The chemical problem at this site is to cover an exposed tryptophan and a stretch of small or nonpolar residues while also accommodating the acidic side chains beside them. The target is barstar (barnase inhibitor) from Nocardioides, and the binder is a 66-residue minibinder. All structures and binding changes described here are computed, not measured.

Target sequence: MSGLEALLDGLLAPGVHRLHPSYDVGGLRPVVEHAGWRWAHLDGWTRETKGEVLHGLGEVLGFPEHYGRNLDALADCLDDICDATVLVWEGWGAFAVTDEPTFAVVVEILRRRTGRKGAAAFSVLLTGAGLDLALPELD

Starting binder: MTEEEIIEENRRIVAEMIRELYSKFGDPKVYERYYNAEKLSKLSLDELVKVFIISIRSIKEKRRRQ

In silico complex, binder last:
Amino acid sequence: MSGLEALLDGLLAPGVHRLHPSYDVGGLRPVVEHAGWRWAHLDGWTRETKGEVLHGLGEVLGFPEHYGRNLDALADCLDDICDATVLVWEGWGAFAVTDEPTFAVVVEILRRRTGRKGAAAFSVLLTGAGLDLALPELD
Amino acid sequence: MTEEEIIEENRRIVAEMIRELYSKFGDPKVYERYYNAEKLSKLSLDELVKVFIISIRSIKEKRRRQ
């Protein structure tokens, strides 16, 4: 059983994970949706600024039009997610090297949402080359 | 890992980020001429990060004009 399969089956707790490079992102959507999770894919390779990342997150996670595209608004809208959701952030290294302090805050906001008891399950998978973040890896 | 080993691993990672960026979005001729593995191997970690950021901005600017 792969680490992703274990996560989707509820054998691993939701969280923020690095996805092992052996995974082909192009093939993940059917696997995620077959397991009953909503698929959200953020293409981060050319989203290197805070504004582009916050905008992209709202787009792929389906945040309402009044989403203010700031860190507090991100946290609030994440709390409102009512479906089990996997967010795949491809190319996260672009934002991480460009604005490391804000990237760290965004990751912490995401991580706190993944740990929220009583809420719909929320997991984040970081894929693509990037500097070490001391995050667990799914293989 | 020693500090030297950490820096070398980070150099390898950023060089791979540059290669991956160009493989998905960049002009392969630009990569081969200016940012191939031999050229990148001569750059410090700080220089590699600058190349990566400049490359992102260049790719975005080219897309905006099209």

Binder helix 1 runs past target Leu131, Gly130 and Ala129 to target Trp45. Binder helix 4 meets that same tryptophan, along with target Thr46, Glu48, Glu52, Ala94 and Val97. Each step makes changes to the binder and is compared with the parent sequence, meaning the best design up to that point.

## Step 1: positions 16, 20 and 25

With p.Glu16Pro + p.Glu20Leu + p.Phe25Leu, the binder is predicted to hold the target far more loosely. No reliable placement emerges. In the parent, binder Glu16 touches target Ala129, Glu20 hydrogen-bonds to that residue's backbone, and Glu20 and Phe25 lie against target Trp45. Leucine's side chain cannot hydrogen-bond and proline may disrupt helix 1, but the effects cannot be separated. The parent stays.

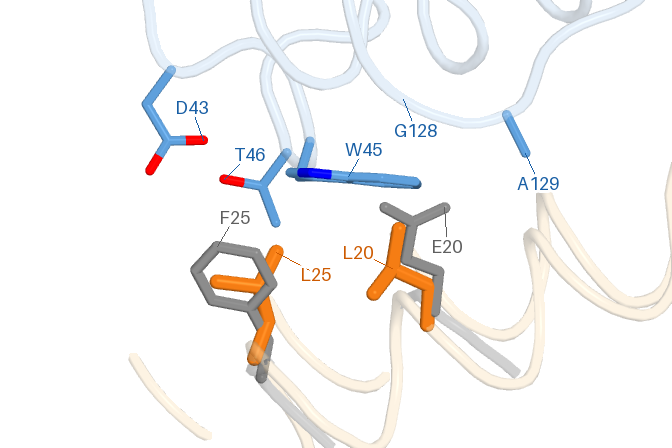
Binder p.Glu20Leu and p.Phe25Leu are overlaid on the parent's pose near target Trp45 and Ala129, with old side chains gray, new ones orange and target residues blue. Here and below, any dashes link polar atoms that lie close in one sampled model; some don't hold up in repeat predictions, and the text doesn't count them.

## Step 2: positions 13, 24 and 53

The predicted outcome of p.Ile13Ser + p.Lys24Phe + p.Ile53Thr is a large loss of binding. The variant has no dependable pose. The changes shrink binder residue 13 beside target Gly130 and Leu131, remove the charge that pairs binder Lys24 with target Glu90, and put a polar group where Ile53 grazes target Val97 and Thr98. Any could contribute, and none is kept.

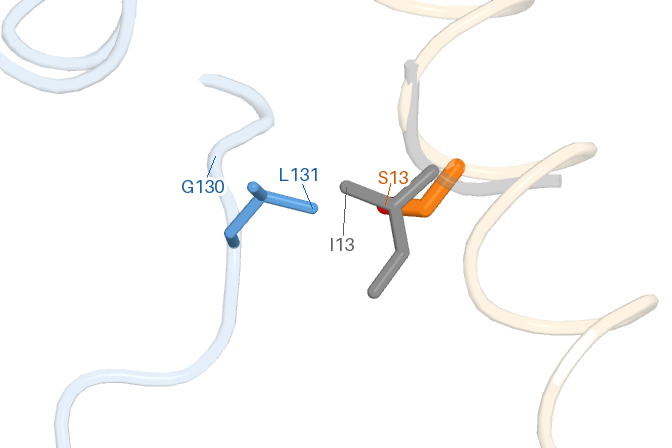
Binder p.Ile13Ser is overlaid on the parent's pose beside target Gly130 and Leu131.

## Step 3: position 60

Carrying p.Lys60Ala, the binder is expected to bind far worse than the parent sequence. Binder Lys60, on helix 4, rests against target Thr46 and Glu48 and forms salt bridges with target Glu48 and Glu52. Alanine has neither the reach nor the charge, which plausibly explains why the variant cannot be placed with confidence. Lysine stays.

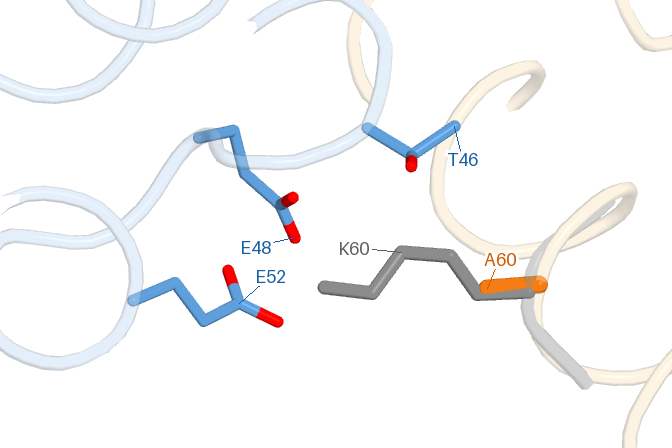
Binder p.Lys60Ala is overlaid on the parent's pose near target Thr46, Glu48 and Glu52.

## Step 4: position 60

According to the prediction, the p.Lys60Pro variant binds far worse than the parent. Its position on the target is again uncertain. Proline offers no charge to the target's glutamates and may also bend helix 4, although the alanine result suggests that losing lysine is damaging enough. The change is dropped.

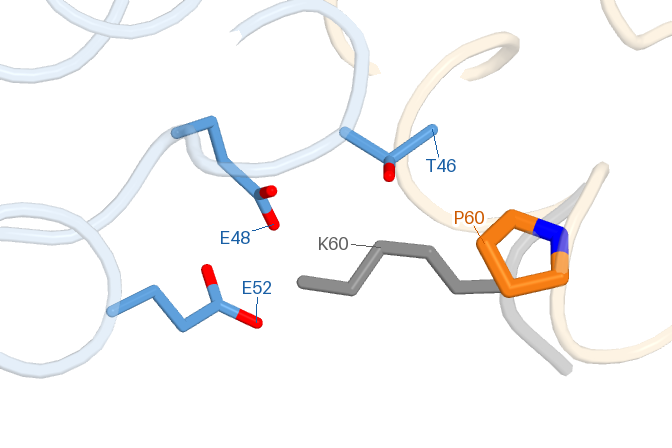
Binder p.Lys60Pro is overlaid on the parent's pose near target Thr46, Glu48 and Glu52.

## Step 5: position 60

With p.Lys60Arg, the modelled binder holds the target far more loosely. Arginine keeps the positive charge, yet yields no trustworthy pose. Charge alone therefore seems insufficient: lysine's compact ammonium group may fit between target Glu48 and Glu52 in a way that a broad, flat guanidinium cannot. The parent is retained.

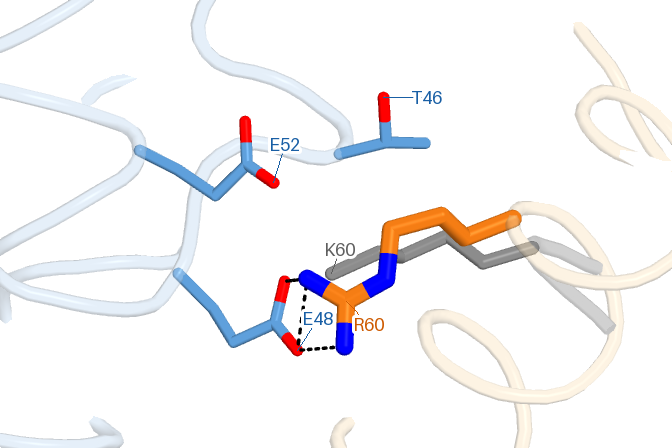
Binder p.Lys60Arg is shown with target Thr46, Glu48 and Glu52.

## Step 6: position 24

The computed outcome of p.Lys24Gly is a large loss of binding. Binder Lys24 lays its hydrocarbon stem against target Trp45 and pairs its charged tip with target Glu90. Glycine makes no lasting contact, and binder Lys60 also loses its packing against target Glu48. The missing side chain probably matters, and glycine may loosen the helix too. Lys24 remains.

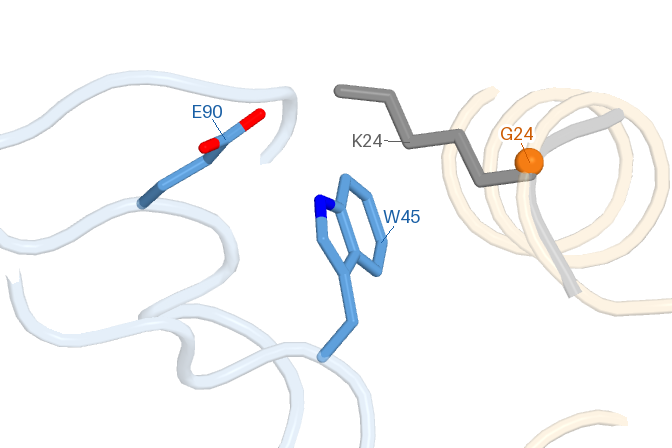
Binder p.Lys24Gly is shown with target Trp45 and Glu90.

## Step 7: positions 20, 25 and 52

Carrying p.Glu20Gly + p.Phe25Leu + p.Phe52Ser, the binder is predicted to bind far worse than the parent. No convincing complex results. All three original residues contact target Trp45, and binder Phe52 also reaches target Ala94 and Val97. Stripping so much cover from the tryptophan is a likely cause, though no single change can be blamed. The set is discarded.

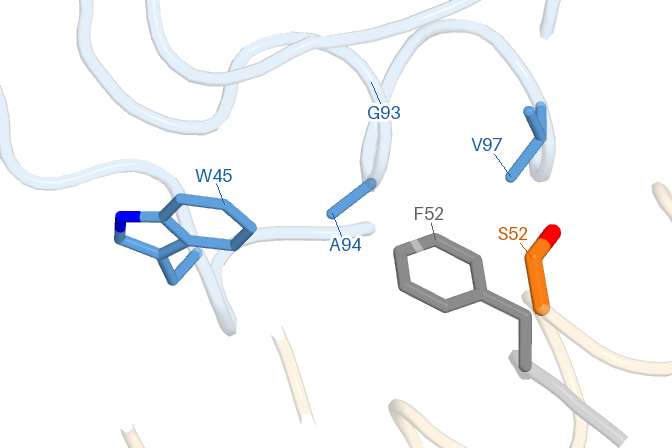
Binder p.Phe52Ser is shown with target Trp45, Gly93, Ala94 and Val97.

## Step 8: positions 20, 49 and 56

According to the prediction, the p.Glu20Gln + p.Val49Ile + p.Ile56Leu variant binds better than the parent. Binder Gln20 keeps the Trp45 contact and the hydrogen bond to the target's Ala129 backbone, and now nestles against Ala129 as well. Binder Ile49 sits against target Val97, which valine only brushed. Binder Leu56 keeps target Thr46 and Glu48 but leaves Ala94, while binder Arg57 gains a salt bridge to Glu48. The gain belongs to the combination, which becomes the parent sequence.

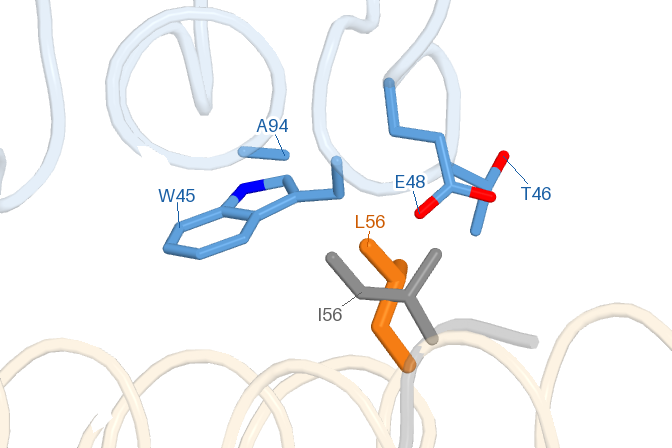
Binder p.Ile56Leu is shown with target Trp45, Thr46, Glu48 and Ala94.

## Step 9: position 56

With p.Leu56Phe, the binder is predicted to hold the target more tightly. The ring keeps leucine's contacts with target Thr46 and Glu48 and extends to Trp45 and Ala94. This wider nonpolar coverage appears to outweigh the loss of binder Ile49's contact with target Val97 and of binder Lys60's salt bridge to Glu48. Phe56 is carried forward.

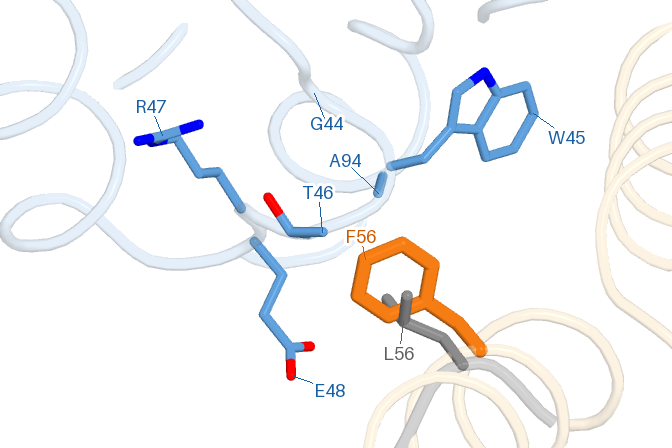
Binder p.Leu56Phe is shown with target Trp45, Thr46, Glu48 and Ala94.

## Step 10: position 10

The modelled outcome of p.Asn10Arg is essentially no change in binding. Either side chain touches target Leu131 at one end of the interface. A leucine offers nothing for the added charge to pair with, which may be why arginine brings no benefit. Asn10 stays.

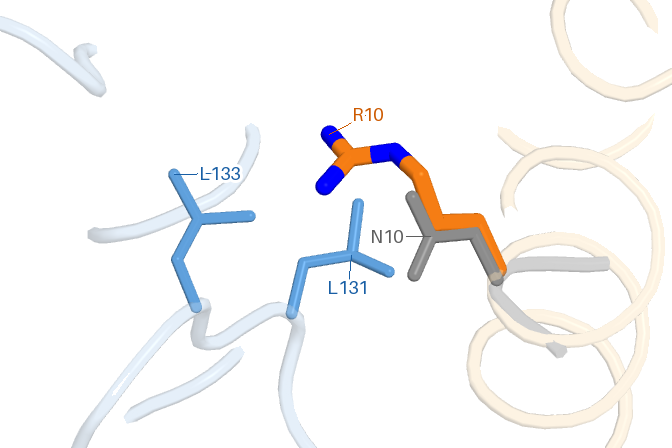
Binder p.Asn10Arg is shown with target Leu131 and Leu133.

## Step 11: positions 25 and 56

Carrying p.Phe25His + p.Phe56Ile, the binder is expected to bind better than the parent. Binder His25 keeps a ring against target Trp45, adds contact with Thr46, and hydrogen-bonds to target Asp43, which phenylalanine's side chain cannot do. Binder Ile56 gives up Trp45 but retains Thr46, Glu48 and Ala94.

The surrounding contacts shift too. Binder Lys24 gains a salt bridge to target Asp43, Lys60 regains its bridge to Glu48, and Arg63 hydrogen-bonds to Thr46. Binder Arg57 loses its packing and salt bridge with Glu48, and Met17 moves off target Val97. The richer polar network plausibly explains the gain, but neither change is isolated. Both enter the parent sequence.

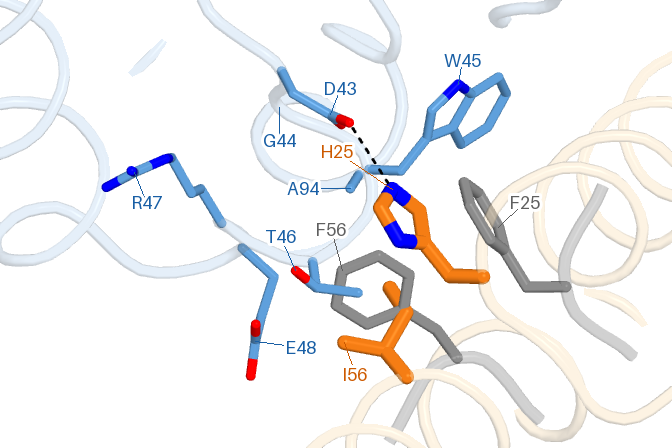
Binder p.Phe25His and p.Phe56Ile are shown with target Asp43, Trp45, Thr46, Glu48 and Ala94.

## Step 12: position 21

According to the prediction, the p.Leu21Asp variant binds far worse than the parent. Binder Leu21 lies against target Trp45, whereas aspartate only skims Trp45 and Thr46. Binder Phe52 also loses the tryptophan, and Lys24 loses its bridge to target Asp43. A carboxylate is costly to bury and probably unsettles this nonpolar cluster. Leucine is kept.

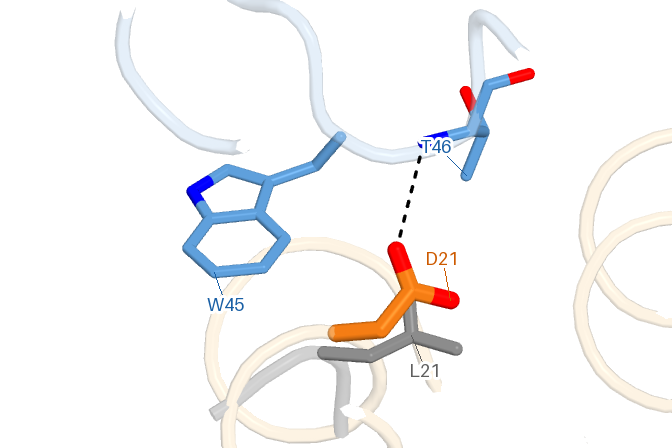
Binder p.Leu21Asp is shown with target Trp45 and Thr46.

## Step 13: position 49

With p.Ile49Val, the binder is predicted to hold the target about as tightly as the parent does. In this background binder Ile49 only grazes target Val97, and the smaller valine actually makes a fuller contact. That difference seems unimportant at the edge of the interface. The parent keeps Ile49.

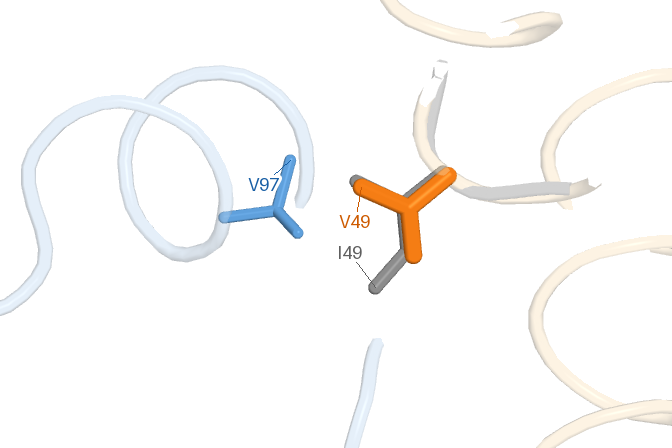
Binder p.Ile49Val is shown with target Val97.

## Step 14: position 57

The computed outcome of p.Arg57Lys is no appreciable change in binding. Binder Arg57 by now has only a glancing contact with target Glu48, and lysine makes no persistent one. There is apparently little here to lose, so Arg57 stays with no clear advantage.

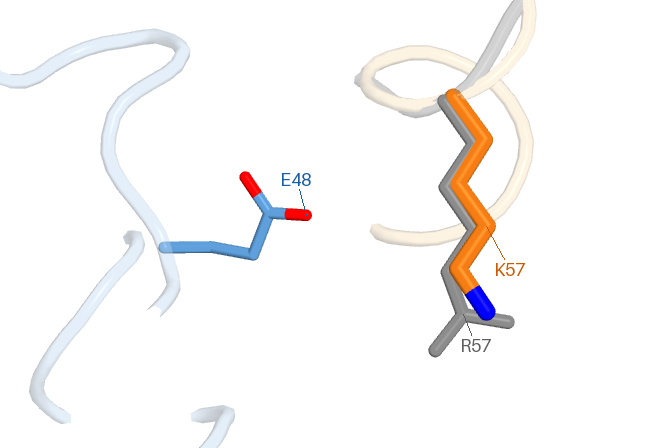
Binder p.Arg57Lys is shown with target Glu48.

## Step 15: positions 13 and 20

Carrying p.Ile13Val + p.Gln20Glu, the binder is expected to bind much like the parent. Binder Val13 still meets target Gly130 and Leu131. Binder Glu20 loses some contact with target Ala129 but preserves the backbone hydrogen bond and the Trp45 contact. The main interactions survive these conservative changes, and the parent stands.

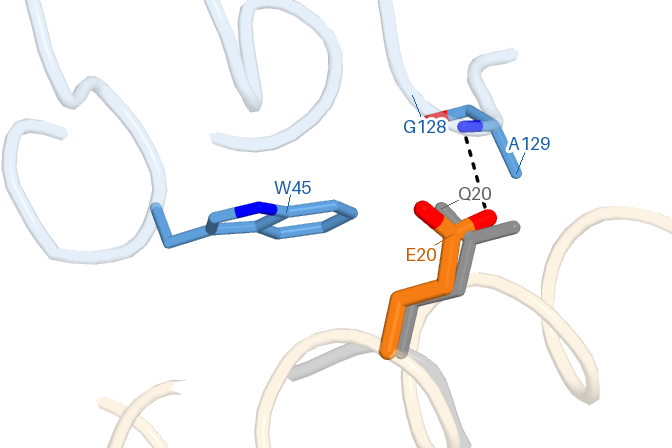
Binder p.Gln20Glu is shown with target Trp45, Gly128 and Ala129.

## Step 16: positions 21, 25 and 63

According to the prediction, the p.Leu21Met + p.His25Pro + p.Arg63Glu variant binds far worse than the parent. Its pose is unresolved. Proline removes the binder ring that contacts target Asp43, Trp45 and Thr46. Glutamate replaces the binder's Arg63 hydrogen-bond donor to Thr46 with a negative charge near an acidic surface. Methionine is the mildest change chemically, but its effect is unknown. None is adopted.

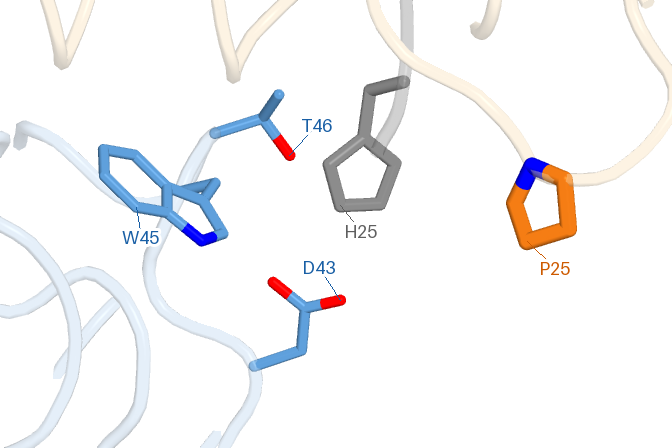
Binder p.His25Pro is overlaid on the parent's pose near target Asp43, Trp45 and Thr46.

## Step 17: positions 16, 52 and 57

With p.Glu16Met + p.Phe52Trp + p.Arg57Ile, the modelled binder holds the target far more loosely. Binder Met16 still touches target Ala129, and Ile57 gives up only a marginal contact with Glu48. Binder Trp52 keeps target Ala94 and Val97 but loses Trp45, while Lys24's bridge to target Asp43 disappears. The larger ring may fit poorly, though it is not tested alone. The parent is unchanged.

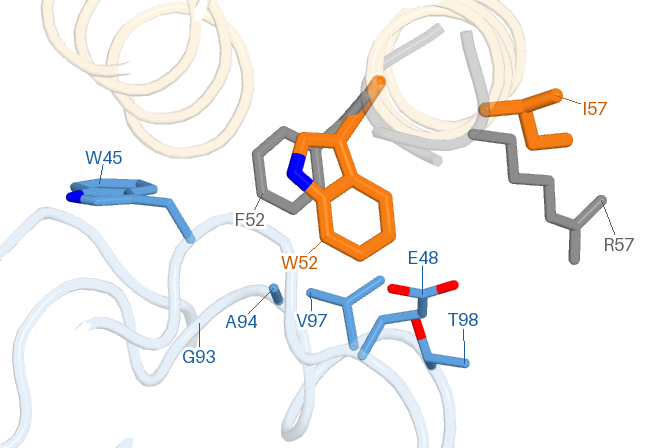
Binder p.Phe52Trp and p.Arg57Ile are shown with target Trp45, Glu48, Ala94 and Val97.

## Step 18: position 20

The predicted outcome of p.Gln20Glu alone is little or no change in binding. Either residue contacts target Trp45 and hydrogen-bonds to the Ala129 backbone, so glutamine's extra packing seems dispensable here. Comparison with step 15 suggests that valine at binder position 13 is also close to neutral. Gln20 remains.

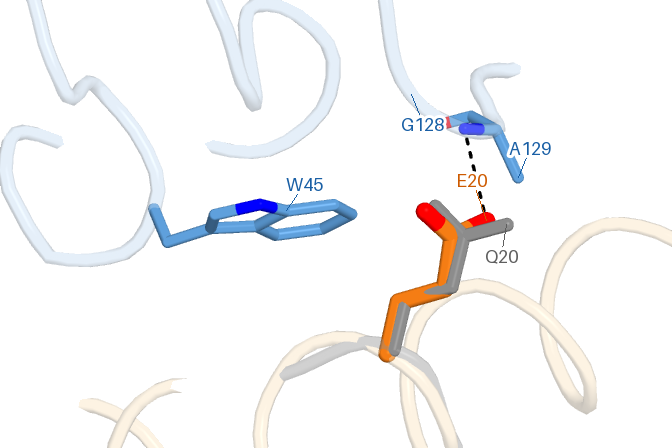
Binder p.Gln20Glu is shown with target Trp45, Gly128 and Ala129.

## Step 19: positions 16 and 52

Carrying p.Glu16Ala + p.Phe52Met, the binder is predicted to bind about as well as the parent. Binder Ala16 hardly reaches target Ala129. Binder Met52 keeps target Trp45 and Ala94 but leaves Val97, which binder Met17 picks up. The flexible methionines may share out the same nonpolar surface. Neither change is carried forward.

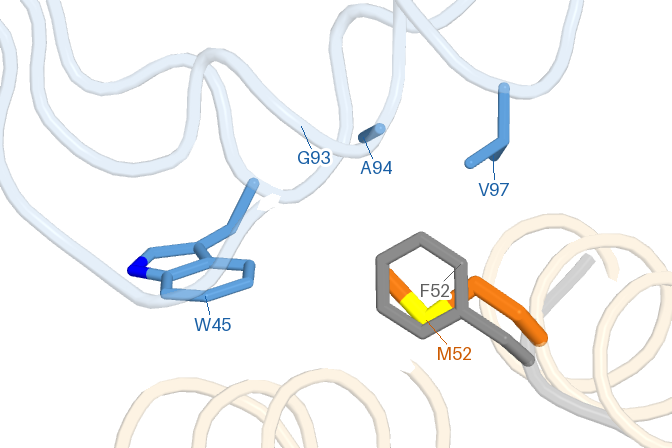
Binder p.Phe52Met is shown with target Trp45, Gly93, Ala94 and Val97.

## The resulting design

The best design is the one from step 11. It differs from the start by p.Glu20Gln + p.Phe25His + p.Val49Ile, position 56 having returned to isoleucine. It is predicted to bind far better than the starting binder, and its modelled interface is confident.

Final binder: MTEEEIIEENRRIVAEMIRQLYSKHGDPKVYERYYNAEKLSKLSLDELIKVFIISIRSIKEKRRRQ

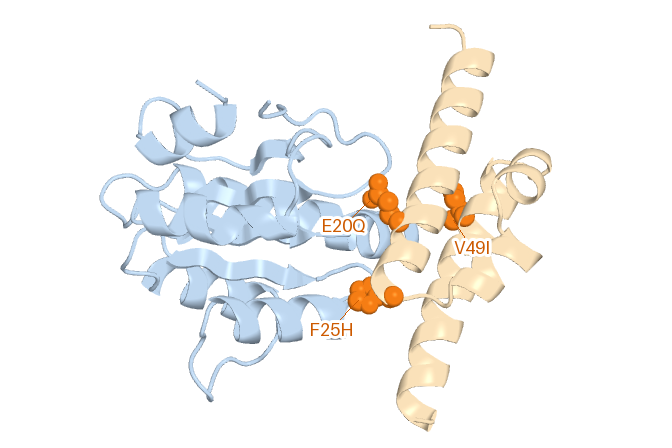
The final complex is shown with the target pale blue, the binder pale orange and the side chains that differ from the start as orange spheres.

## What the target wants

The predictions favor close cover of target Trp45 by binder Leu21, Phe52, His25 and the stems of residues 20 and 24. Position 52 suits phenylalanine and appears to tolerate methionine, while the variants containing serine or tryptophan there fare badly alongside other changes. Position 56 suits a substantial nonpolar side chain: phenylalanine outperforms leucine in one background, and isoleucine works with His25. Binder Ile13, Val14 and Met17 cover the target stretch from Ala129 to Leu131.

Around this core, the predictions favor specific partners for the target's polar groups. Binder Lys24 pairs with target Asp43 and Glu90, His25 with Asp43, Arg63 with Thr46, and glutamine or glutamate at position 20 with the Ala129 backbone. Binder Lys60 serves target Glu48 and Glu52, and even arginine does not substitute for it. Binder positions 10, 13, 16, 49 and 57 each accept at least one alternative with little predicted effect.

The predictions argue against putting aspartate at position 21, removing the side chain of Lys24 or replacing Lys60. Every variant with proline in an interface helix also fares badly, though proline itself is never established as the cause.